The starting design was an antibody Fv against a KTSC domain-containing protein from Pseudomonas, and it sat on the target mostly through its heavy-chain loops.

Target sequence: MGMHKGEAFASRDIYLDYDFEAVTYRWDHRTALIYVRFYGTAECPEPVAYHNRLFNDALRFGREISREEYERGFPFR

Starting Fv: VH: QVQLVQSGAEVKKPGASVKVSCKAFGYTFTLYSMHWVRQAPGQGLEWVGWILPISGLTRYAQKFQGRVTMTRDTSISTAYMELSRLRSDDTAVYYCARLAGFSGGAFGSWGQGTMVTVSS VL: DIQMTQSPSSVSASVGDRVTIACQASQYVDIGVNWYQQRPGKAPQLLIYKASNLASGVPSRFSGSGSGTDFTLTINSLQPEDFATYYCQQYNKGLYTFGGGTKLEIK

Modelled complex:
């Protein structure tokens, strides 16, 4: 998924899955903050920098997922 | 530049265990999975498993389930693979490897390899 | 698990020849196949990723193609440094599988 992406980022929350590194991300459009959740863990409370390389790999090469998928979390099996 | 530096060669008897280390340089160790791949002399490559350093969670190939343990020490950016109940057919070079970030699951960085010899 | 069947297991060829190596996945993998070169005594090196993309620094005489289940690596105009073993590899949902390898030898 290429996030194109000023319009979507301005208007709604975005959730990403990047299964190659077993990581998901949440964009909170109201605060303009990014959060990370690794498979099998809780969401990290500290925001991620938008220039973080792993986040940008997920943005460019990951897939968009639903809020429900993100909140359920992905198992690490 | 990503660099992975492994511990030295090991000679072990059947039934023993071996622990190989892989020290990472040039990137944030906790953000990326670490993989282990082995190669018996004259044979092909065989994926052993991976660890997520931030959490310590692991996934192993079915063949190694129950005999392999992967760990890490995040304070020194080092991953470990331990293989127990060694047999002669565990004789191999063991590599640590990291995925290339753009690549759809391709291993872009490899350690130099650690030869483990299991002989009576 | 997806099995990767690589053929031939070995091939003899001369400098200047064109060589094609095949890899077949037991299930559909789209373009999710990578290729490696391994010289004796060295770690593997990434050659091709996602079926057809050359890794950085790889000479243009190497090319990859395929999608679905059937993939090929082609080396045009073999050079002396190309005599090595080649592996395909795929990823499926956290599991990684290599082909059995193809040893390319000088004729």
């Amino acid at each position: 998924m290429g996030m194109h992406k000023g319009e979507a980022f301005a208007s709604r929350d975005i959730y990403l899955d990047y299964d190659f590194e077993a990581v998901t991300y949440r964009w909170d459009h109201r605060t303009a903050l990014i959060y990370v959740r690794f498979y099998g863990t809780a969401e990290c409370p500290e925001p991620v920098a938008y220039h973080n390389r792993l986040f940008n790999d997920a943005l460019r090469f990951g897939r968009e997922i639903s809020r429900e998928e993100y909140e359920r979390g992905f198992p690490f099996r | 530049q990503v660099q992975l530096v492994q511990s030295g060669a090991e000679v072990k008897k059947p039934g023993a265990s071996v622990k190989v280390s892989c020290k990472a340089f040039g990137y944030t160790f906790t953000l990326y999975s670490m993989h282990w791949v082995r190669q018996a002399p004259g044979q092909g490559l065989e994926w052993v498993g991976w660890i997520l350093p931030i959490s310590g969670l692991t996934r192993y190939a079915q063949k190694f389930q129950g005999r392999v343990t992967m760990t890490r020490d995040t304070s020194i950016s080092t991953a470990y693979m331990e293989l127990s109940r060694l047999r002669s057919d565990d004789t191999a070079v063991y590599y640590c490897a990291r995925l290339a970030g753009f690549s759809g699951g391709a291993f872009g960085s490899w350690g130099q390899g650690t030869m483990v010899t299991v002989s009576s | 698990d997806i099995q990767m069947t690589q053929s031939p297991s070995s091939v003899s060829a001369s400098v200047g020849d064109r060589v094609t190596i095949a890899c077949q996945a037991s299930q559909y993998v789209d373009i999710g196949v990578n290729w490696y070169q391994q010289r004796p005594g060295k770690a593997p090196q990434l050659l091709i990723y996602k079926a057809s993309n050359l890794a950085s620094g790889v000479p243009s005489r190497f090319s990859g193609s395929g999608s679905g289940t059937d993939f090929t690596l082609t080396i045009n105009s073999l050079q002396p440094e190309d005599f090595a073993t080649y592996y395909c590899q795929q990823y499926n949902k956290g599991l990684y599988t290599f082909g059995g390898g193809t040893k390319l030898e000088i004729k």

Numbering runs sequentially along each chain. Heavy-chain Y32, S33 and L99 and light-chain Y91 gathered around the target loop carrying D19, F20 and E21. CDR-H2 covered target A22, F38 and F76, while CDR-H3 reached Y18 and the helix residue F61. All structures and binding outcomes here are predictions, with no experimental measurements behind them.

## Candidate 1

Heavy-chain S33->P and G101->S replaced residues that hydrogen-bonded to target E21 and Y18, respectively. The result was a looser predicted binder than the starting design, which remained the incumbent. No reliable pose emerged. Proline lacks a backbone NH and may have broken a bond to E21, though neither mutation was tested alone.

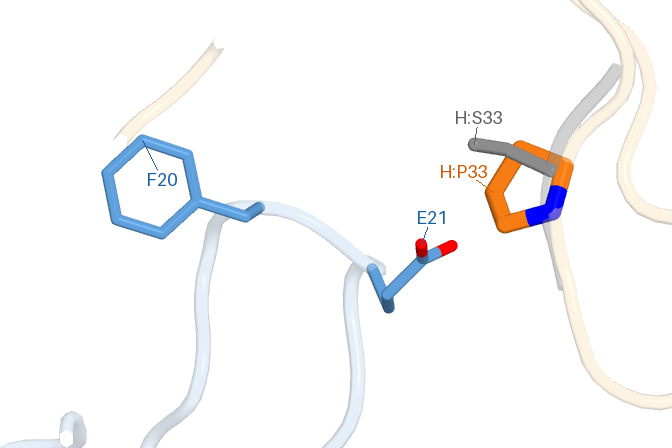
Heavy-chain S33->P overlaid on the earlier pose near target F20 and E21, with the old side chain gray, the new one orange and target residues blue. Dashes in these pictures mark polar contacts in a single prediction; the text goes by what most predictions agree on, which may be fewer bonds.

## Candidate 2

Heavy-chain Y32->S and I54->L came with light-chain Y91->H. Y32 had rested against target E21 and L54, I54 against F38, and Y91 against D19 and F20. With these mutations, predicted association deteriorated sharply. The Fv could not be placed with confidence, perhaps because two interface tyrosines went at once.

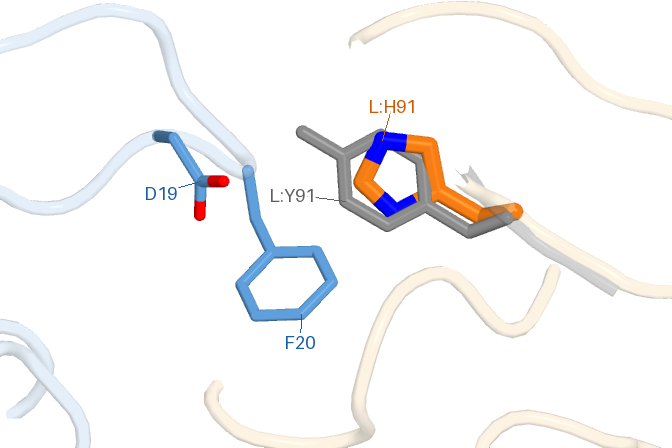
Light-chain Y91->H overlaid on the earlier pose, beside target D19 and F20.

## Candidate 3

Heavy-chain L31->M and I54->L were combined with light-chain Y96->I. I54 had packed against target F38, while L31 only grazed that area and Y96 grazed F20. The computed consequence was greatly weakened binding. Without a dependable pose, the contacts offered no explanation.

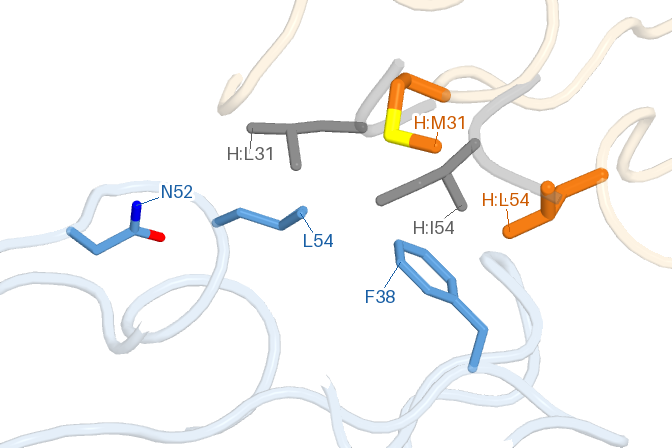
Heavy-chain L31->M and I54->L with target F38, N52 and L54.

## Candidate 4

Heavy-chain Y32->R replaced the ring lying against target E21 and L54. This candidate was predicted to bind about as tightly as the incumbent and was not kept. Arginine retained the L54 contact and formed a salt bridge with target D57, which plausibly offset the lost E21 packing.

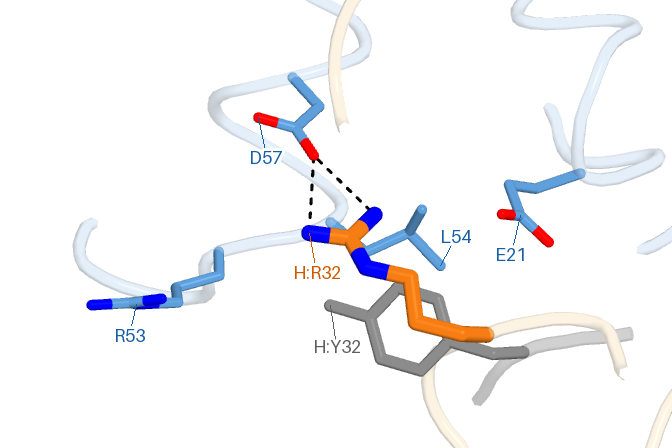
Heavy-chain Y32->R among target E21, R53, L54 and D57.

## Candidate 5

Heavy-chain G104->D added a side chain where glycine had just brushed target F20. With it, modelled association fell off steeply, and no convincing pose remained. A carboxylate is costly to bury beside a phenyl ring, which may explain the loss.

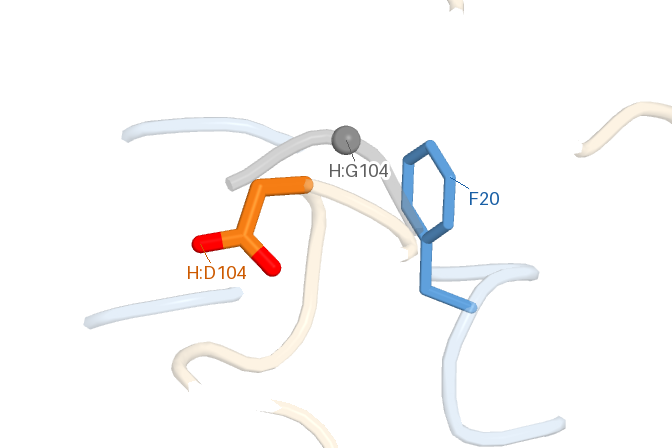
Heavy-chain G104->D overlaid on the earlier pose, next to target F20.

## Candidate 6

Heavy-chain L52->M and I54->E altered CDR-H2, where L52 had touched target A22 and F76, and I54 had touched F38. The predicted consequence was much weaker binding. The pose was uncertain. Charge against F38 is a reasonable suspect, but the methionine may have contributed.

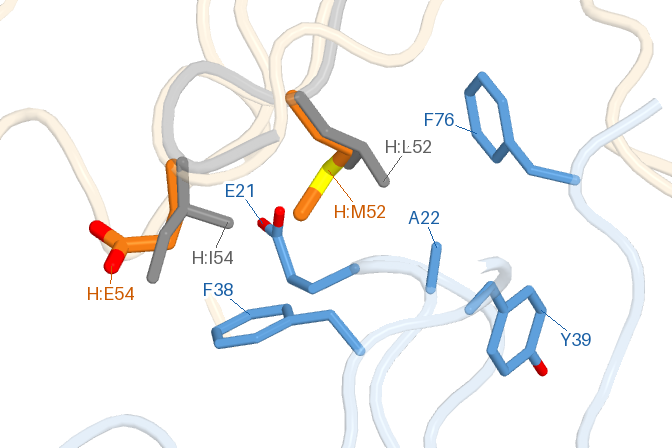
Heavy-chain L52->M and I54->E overlaid on the earlier pose, with target A22, F38 and F76.

## Candidate 7

Heavy-chain S33->N changed a residue that hydrogen-bonded to target E21 through both backbone and side chain. It gave a far tighter predicted binder, which became the incumbent.

Asparagine kept the backbone bond, packed against E21 and hydrogen-bonded to the backbone of target F20, so its extra reach probably fitted this loop better. CDR-H2 contacts shifted too. Heavy-chain L57 gained target Y39 and P75, both it and heavy-chain W50 left target F76, and heavy-chain R59 lost its bond to target R77.

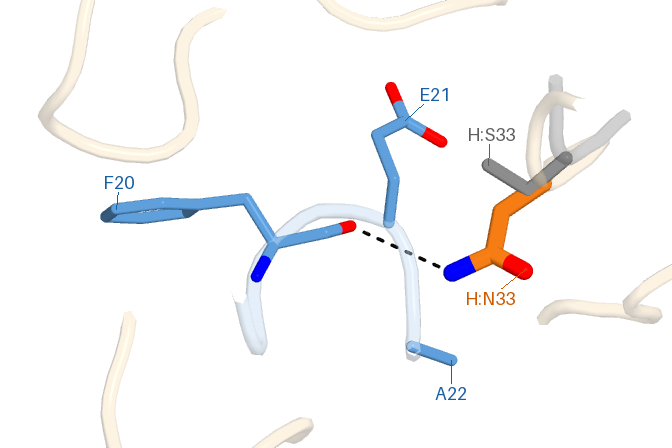
Heavy-chain S33->N with target F20, E21 and A22.

## Candidate 8

Heavy-chain N33->Y and L99->R replaced the new asparagine at target F20 and E21 and the leucine against F20. With this pair, computed association deteriorated badly. No trustworthy pose was found, and two larger side chains may have crowded the same loop.

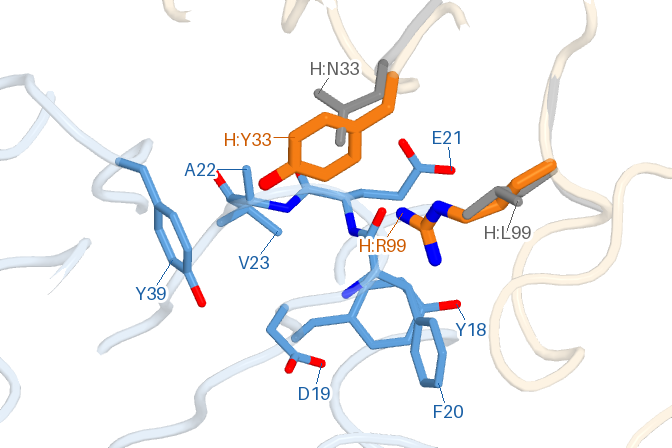
Heavy-chain N33->Y and L99->R overlaid on the earlier pose, around target Y18, F20 and E21.

## Candidate 9

The heavy chain received W50->F, S55->Y and G104->Y. W50 had covered target A22, S55 had skimmed Y39 and T41, and G104 had skimmed F20. The consequence was a large drop in predicted binding, with no settled pose. Added bulk or reduced cover over A22 could have been responsible.

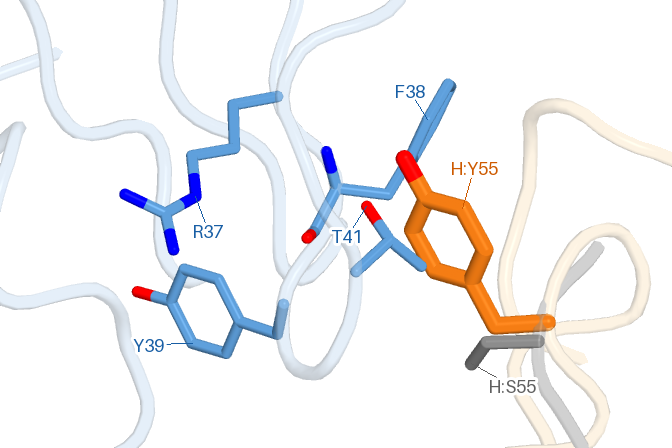
Heavy-chain S55->Y overlaid on the earlier pose, near target F38, Y39 and T41.

## Candidate 10

Heavy-chain L31->W and L99->R replaced leucines lying against target F38 and F20, respectively. The resulting Fv was modelled as a looser binder than the incumbent.

Yet tryptophan spread across target F38, V48, N52 and L54, and arginine kept F20 while adding a hydrogen bond to Y18 and a salt bridge with E21. Heavy-chain L57 lost target P75. Burying the arginine or accommodating the tryptophan may have cost more than the new contacts returned.

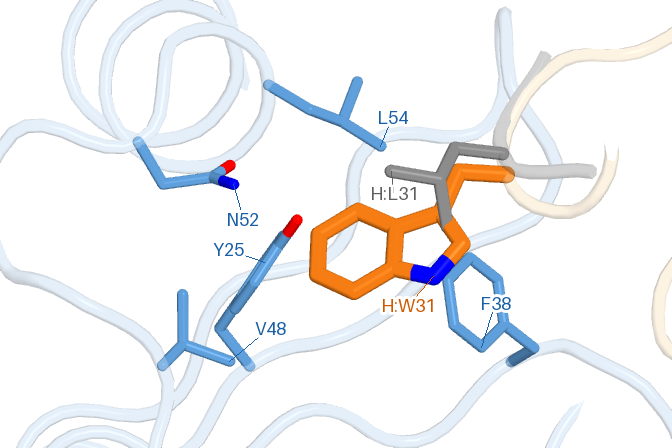
Heavy-chain L31->W with target F38, V48, N52 and L54.

## Candidate 11

Heavy-chain L31->I, G101->S and F102->V came together. In the incumbent, L31 lay against target F38, while the other two had only glancing contacts around Y18 and F61. With these mutations, predicted association improved, and all three were carried forward.

Isoleucine packed against both target F38 and L54, serine hydrogen-bonded to D57, and valine made little contact with F61. Better engagement of the target's helical residues is a likely reason, although no single mutation can take the credit.

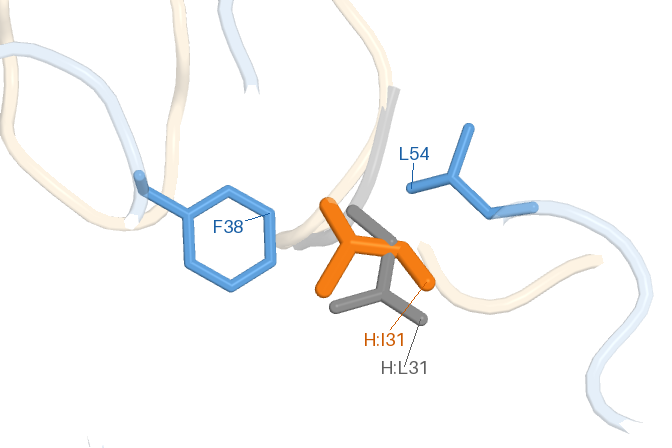
Heavy-chain L31->I with target F38 and L54.

## Candidate 12

Heavy-chain G104->S and G105->D changed glycines at the edge of target F20, while light-chain Y91->H changed a ring that covered F20 and hydrogen-bonded to D19. The modelled consequence was severely weakened binding. Placement was unreliable, but all three mutations bordered F20 and may have made its surroundings too polar.

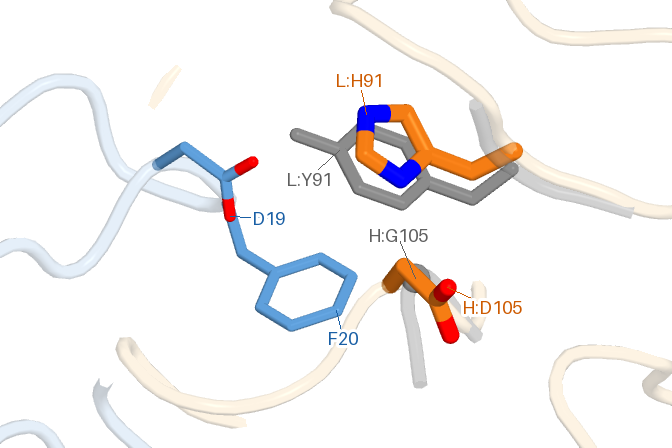
Light-chain Y91->H and heavy-chain G105->D overlaid on the earlier pose, by target D19 and F20.

## Candidate 13

Heavy-chain N33->V and V102->G replaced the asparagine bonded to target F20 and E21 and a valine in faint contact with F61. This Fv was predicted to bind more tightly and took over as incumbent.

Valine kept the backbone bond and packing with E21 but gave up the bond to F20, which was evidently dispensable. Glycine made only light contacts, and heavy-chain S103 stopped packing against target F61. These contacts do not explain the gain, though a more relaxed CDR-H3 is one possibility.

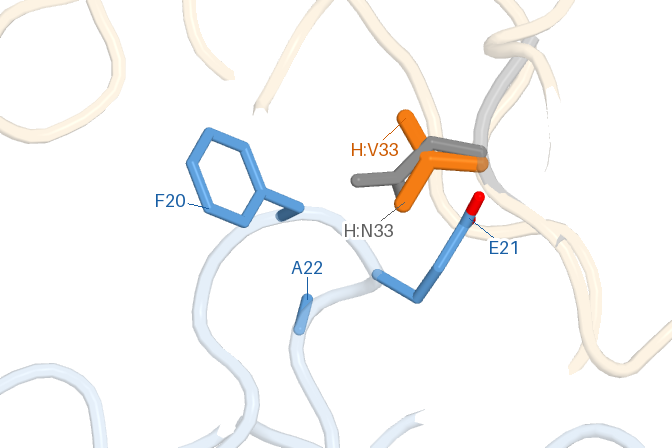
Heavy-chain N33->V with target F20, E21 and A22.

## Candidate 14

Light-chain K50->I removed a lysine that scarcely reached target F61. With it, computed association seemed to hold, and the incumbent stayed. Isoleucine made no consistent target contact, suggesting that this position contributed little.

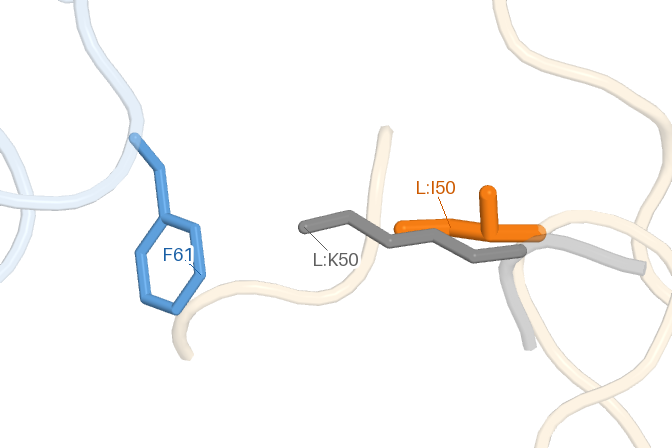
Light-chain K50->I with target F61.

## Candidate 15

Heavy-chain G102->V and G105->W enlarged two glycines, the first lightly touching target Y18, D57 and F61, the second F20. The predicted consequence was far weaker binding, without a credible pose. Since an earlier incumbent had carried V102, the bulky tryptophan was the likelier cause.

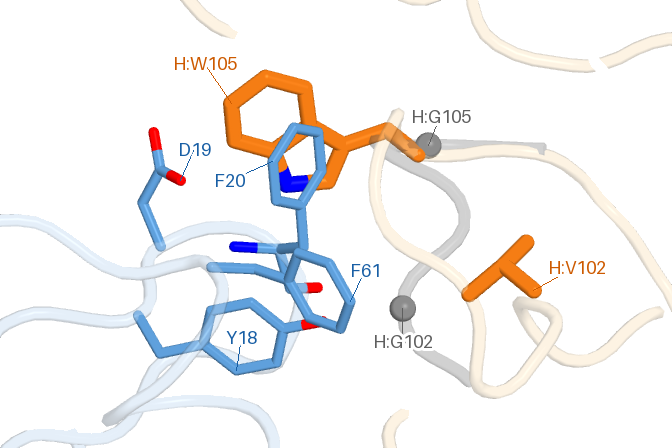
Heavy-chain G105->W and G102->V overlaid on the earlier pose, with target Y18, D19, F20 and F61.

## Candidate 16

Heavy-chain I31->S and G104->V were joined by light-chain K50->V. I31 had packed against target F38 and L54, while G104 brushed F20 and K50 brushed F61. The result was predicted to bind about as tightly as the incumbent and was not adopted.

Serine kept F38 but lost L54, and light-chain V50 found no lasting partner. Heavy-chain V104 packed against target F20 and F61, heavy-chain L52 gained Y39, and the backbone of heavy-chain G102 bonded to D57. Gains and losses may have cancelled.

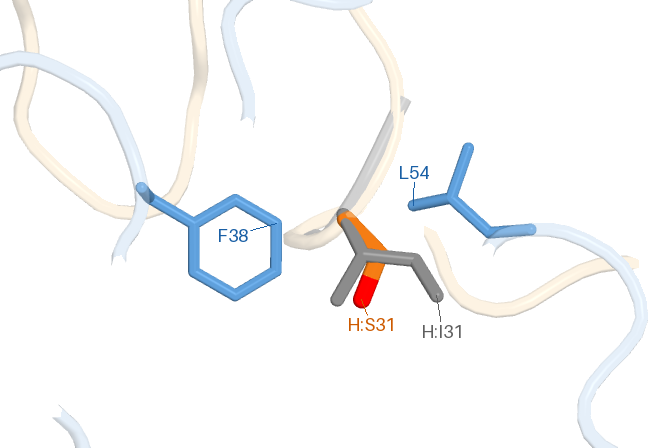
Heavy-chain I31->S with target F38 and L54.

## What the predictions favor

Candidate 13 was the best design overall, with far better predicted binding than the start and a confidently modelled interface. Its net mutations were heavy-chain L31->I, S33->V, G101->S and F102->G.

Final Fv: VH: QVQLVQSGAEVKKPGASVKVSCKAFGYTFTIYVMHWVRQAPGQGLEWVGWILPISGLTRYAQKFQGRVTMTRDTSISTAYMELSRLRSDDTAVYYCARLASGSGGAFGSWGQGTMVTVSS VL: DIQMTQSPSSVSASVGDRVTIACQASQYVDIGVNWYQQRPGKAPQLLIYKASNLASGVPSRFSGSGSGTDFTLTINSLQPEDFATYYCQQYNKGLYTFGGGTKLEIK

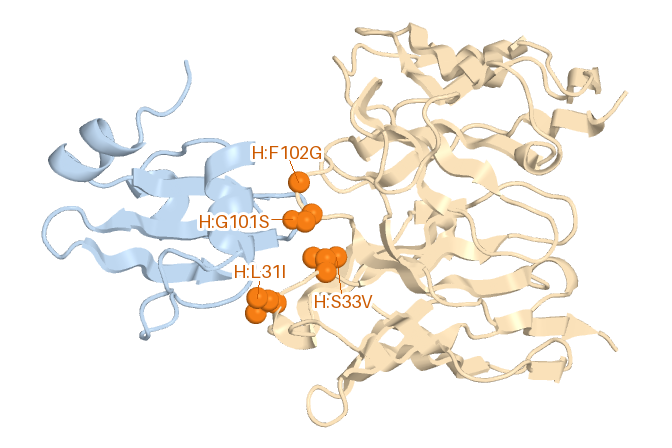
The whole final complex, with the target pale blue, the binder pale orange and side chains that differ from the start as orange spheres.

At the target's D19 to E21 loop, the predictions favor a compact valine or asparagine at heavy-chain 33, with its backbone free to bond to E21. They also favor keeping heavy-chain L99 against target F20 and light-chain Y91 bonded to target D19, although those two were only ever changed in combination.

Around target F38 and L54, the preference is for moderate hydrophobic side chains, as in heavy-chain I31, L52 and I54. Alongside them, heavy-chain W50 covers target A22, and heavy-chain L57 covers Y39 and P75. Target D57 offers a polar partner for a small donor such as heavy-chain S101, and heavy-chain 32 accepts tyrosine or arginine.

The clearest thing to avoid is aspartate at heavy-chain 104, beside target F20, where valine was tolerated in combination. Evidence from grouped mutations also argues against proline or tyrosine at heavy-chain 33, glutamate at 54, arginine at 99, and aspartate or tryptophan at 105. Extra contacts from larger side chains did not guarantee better predicted binding.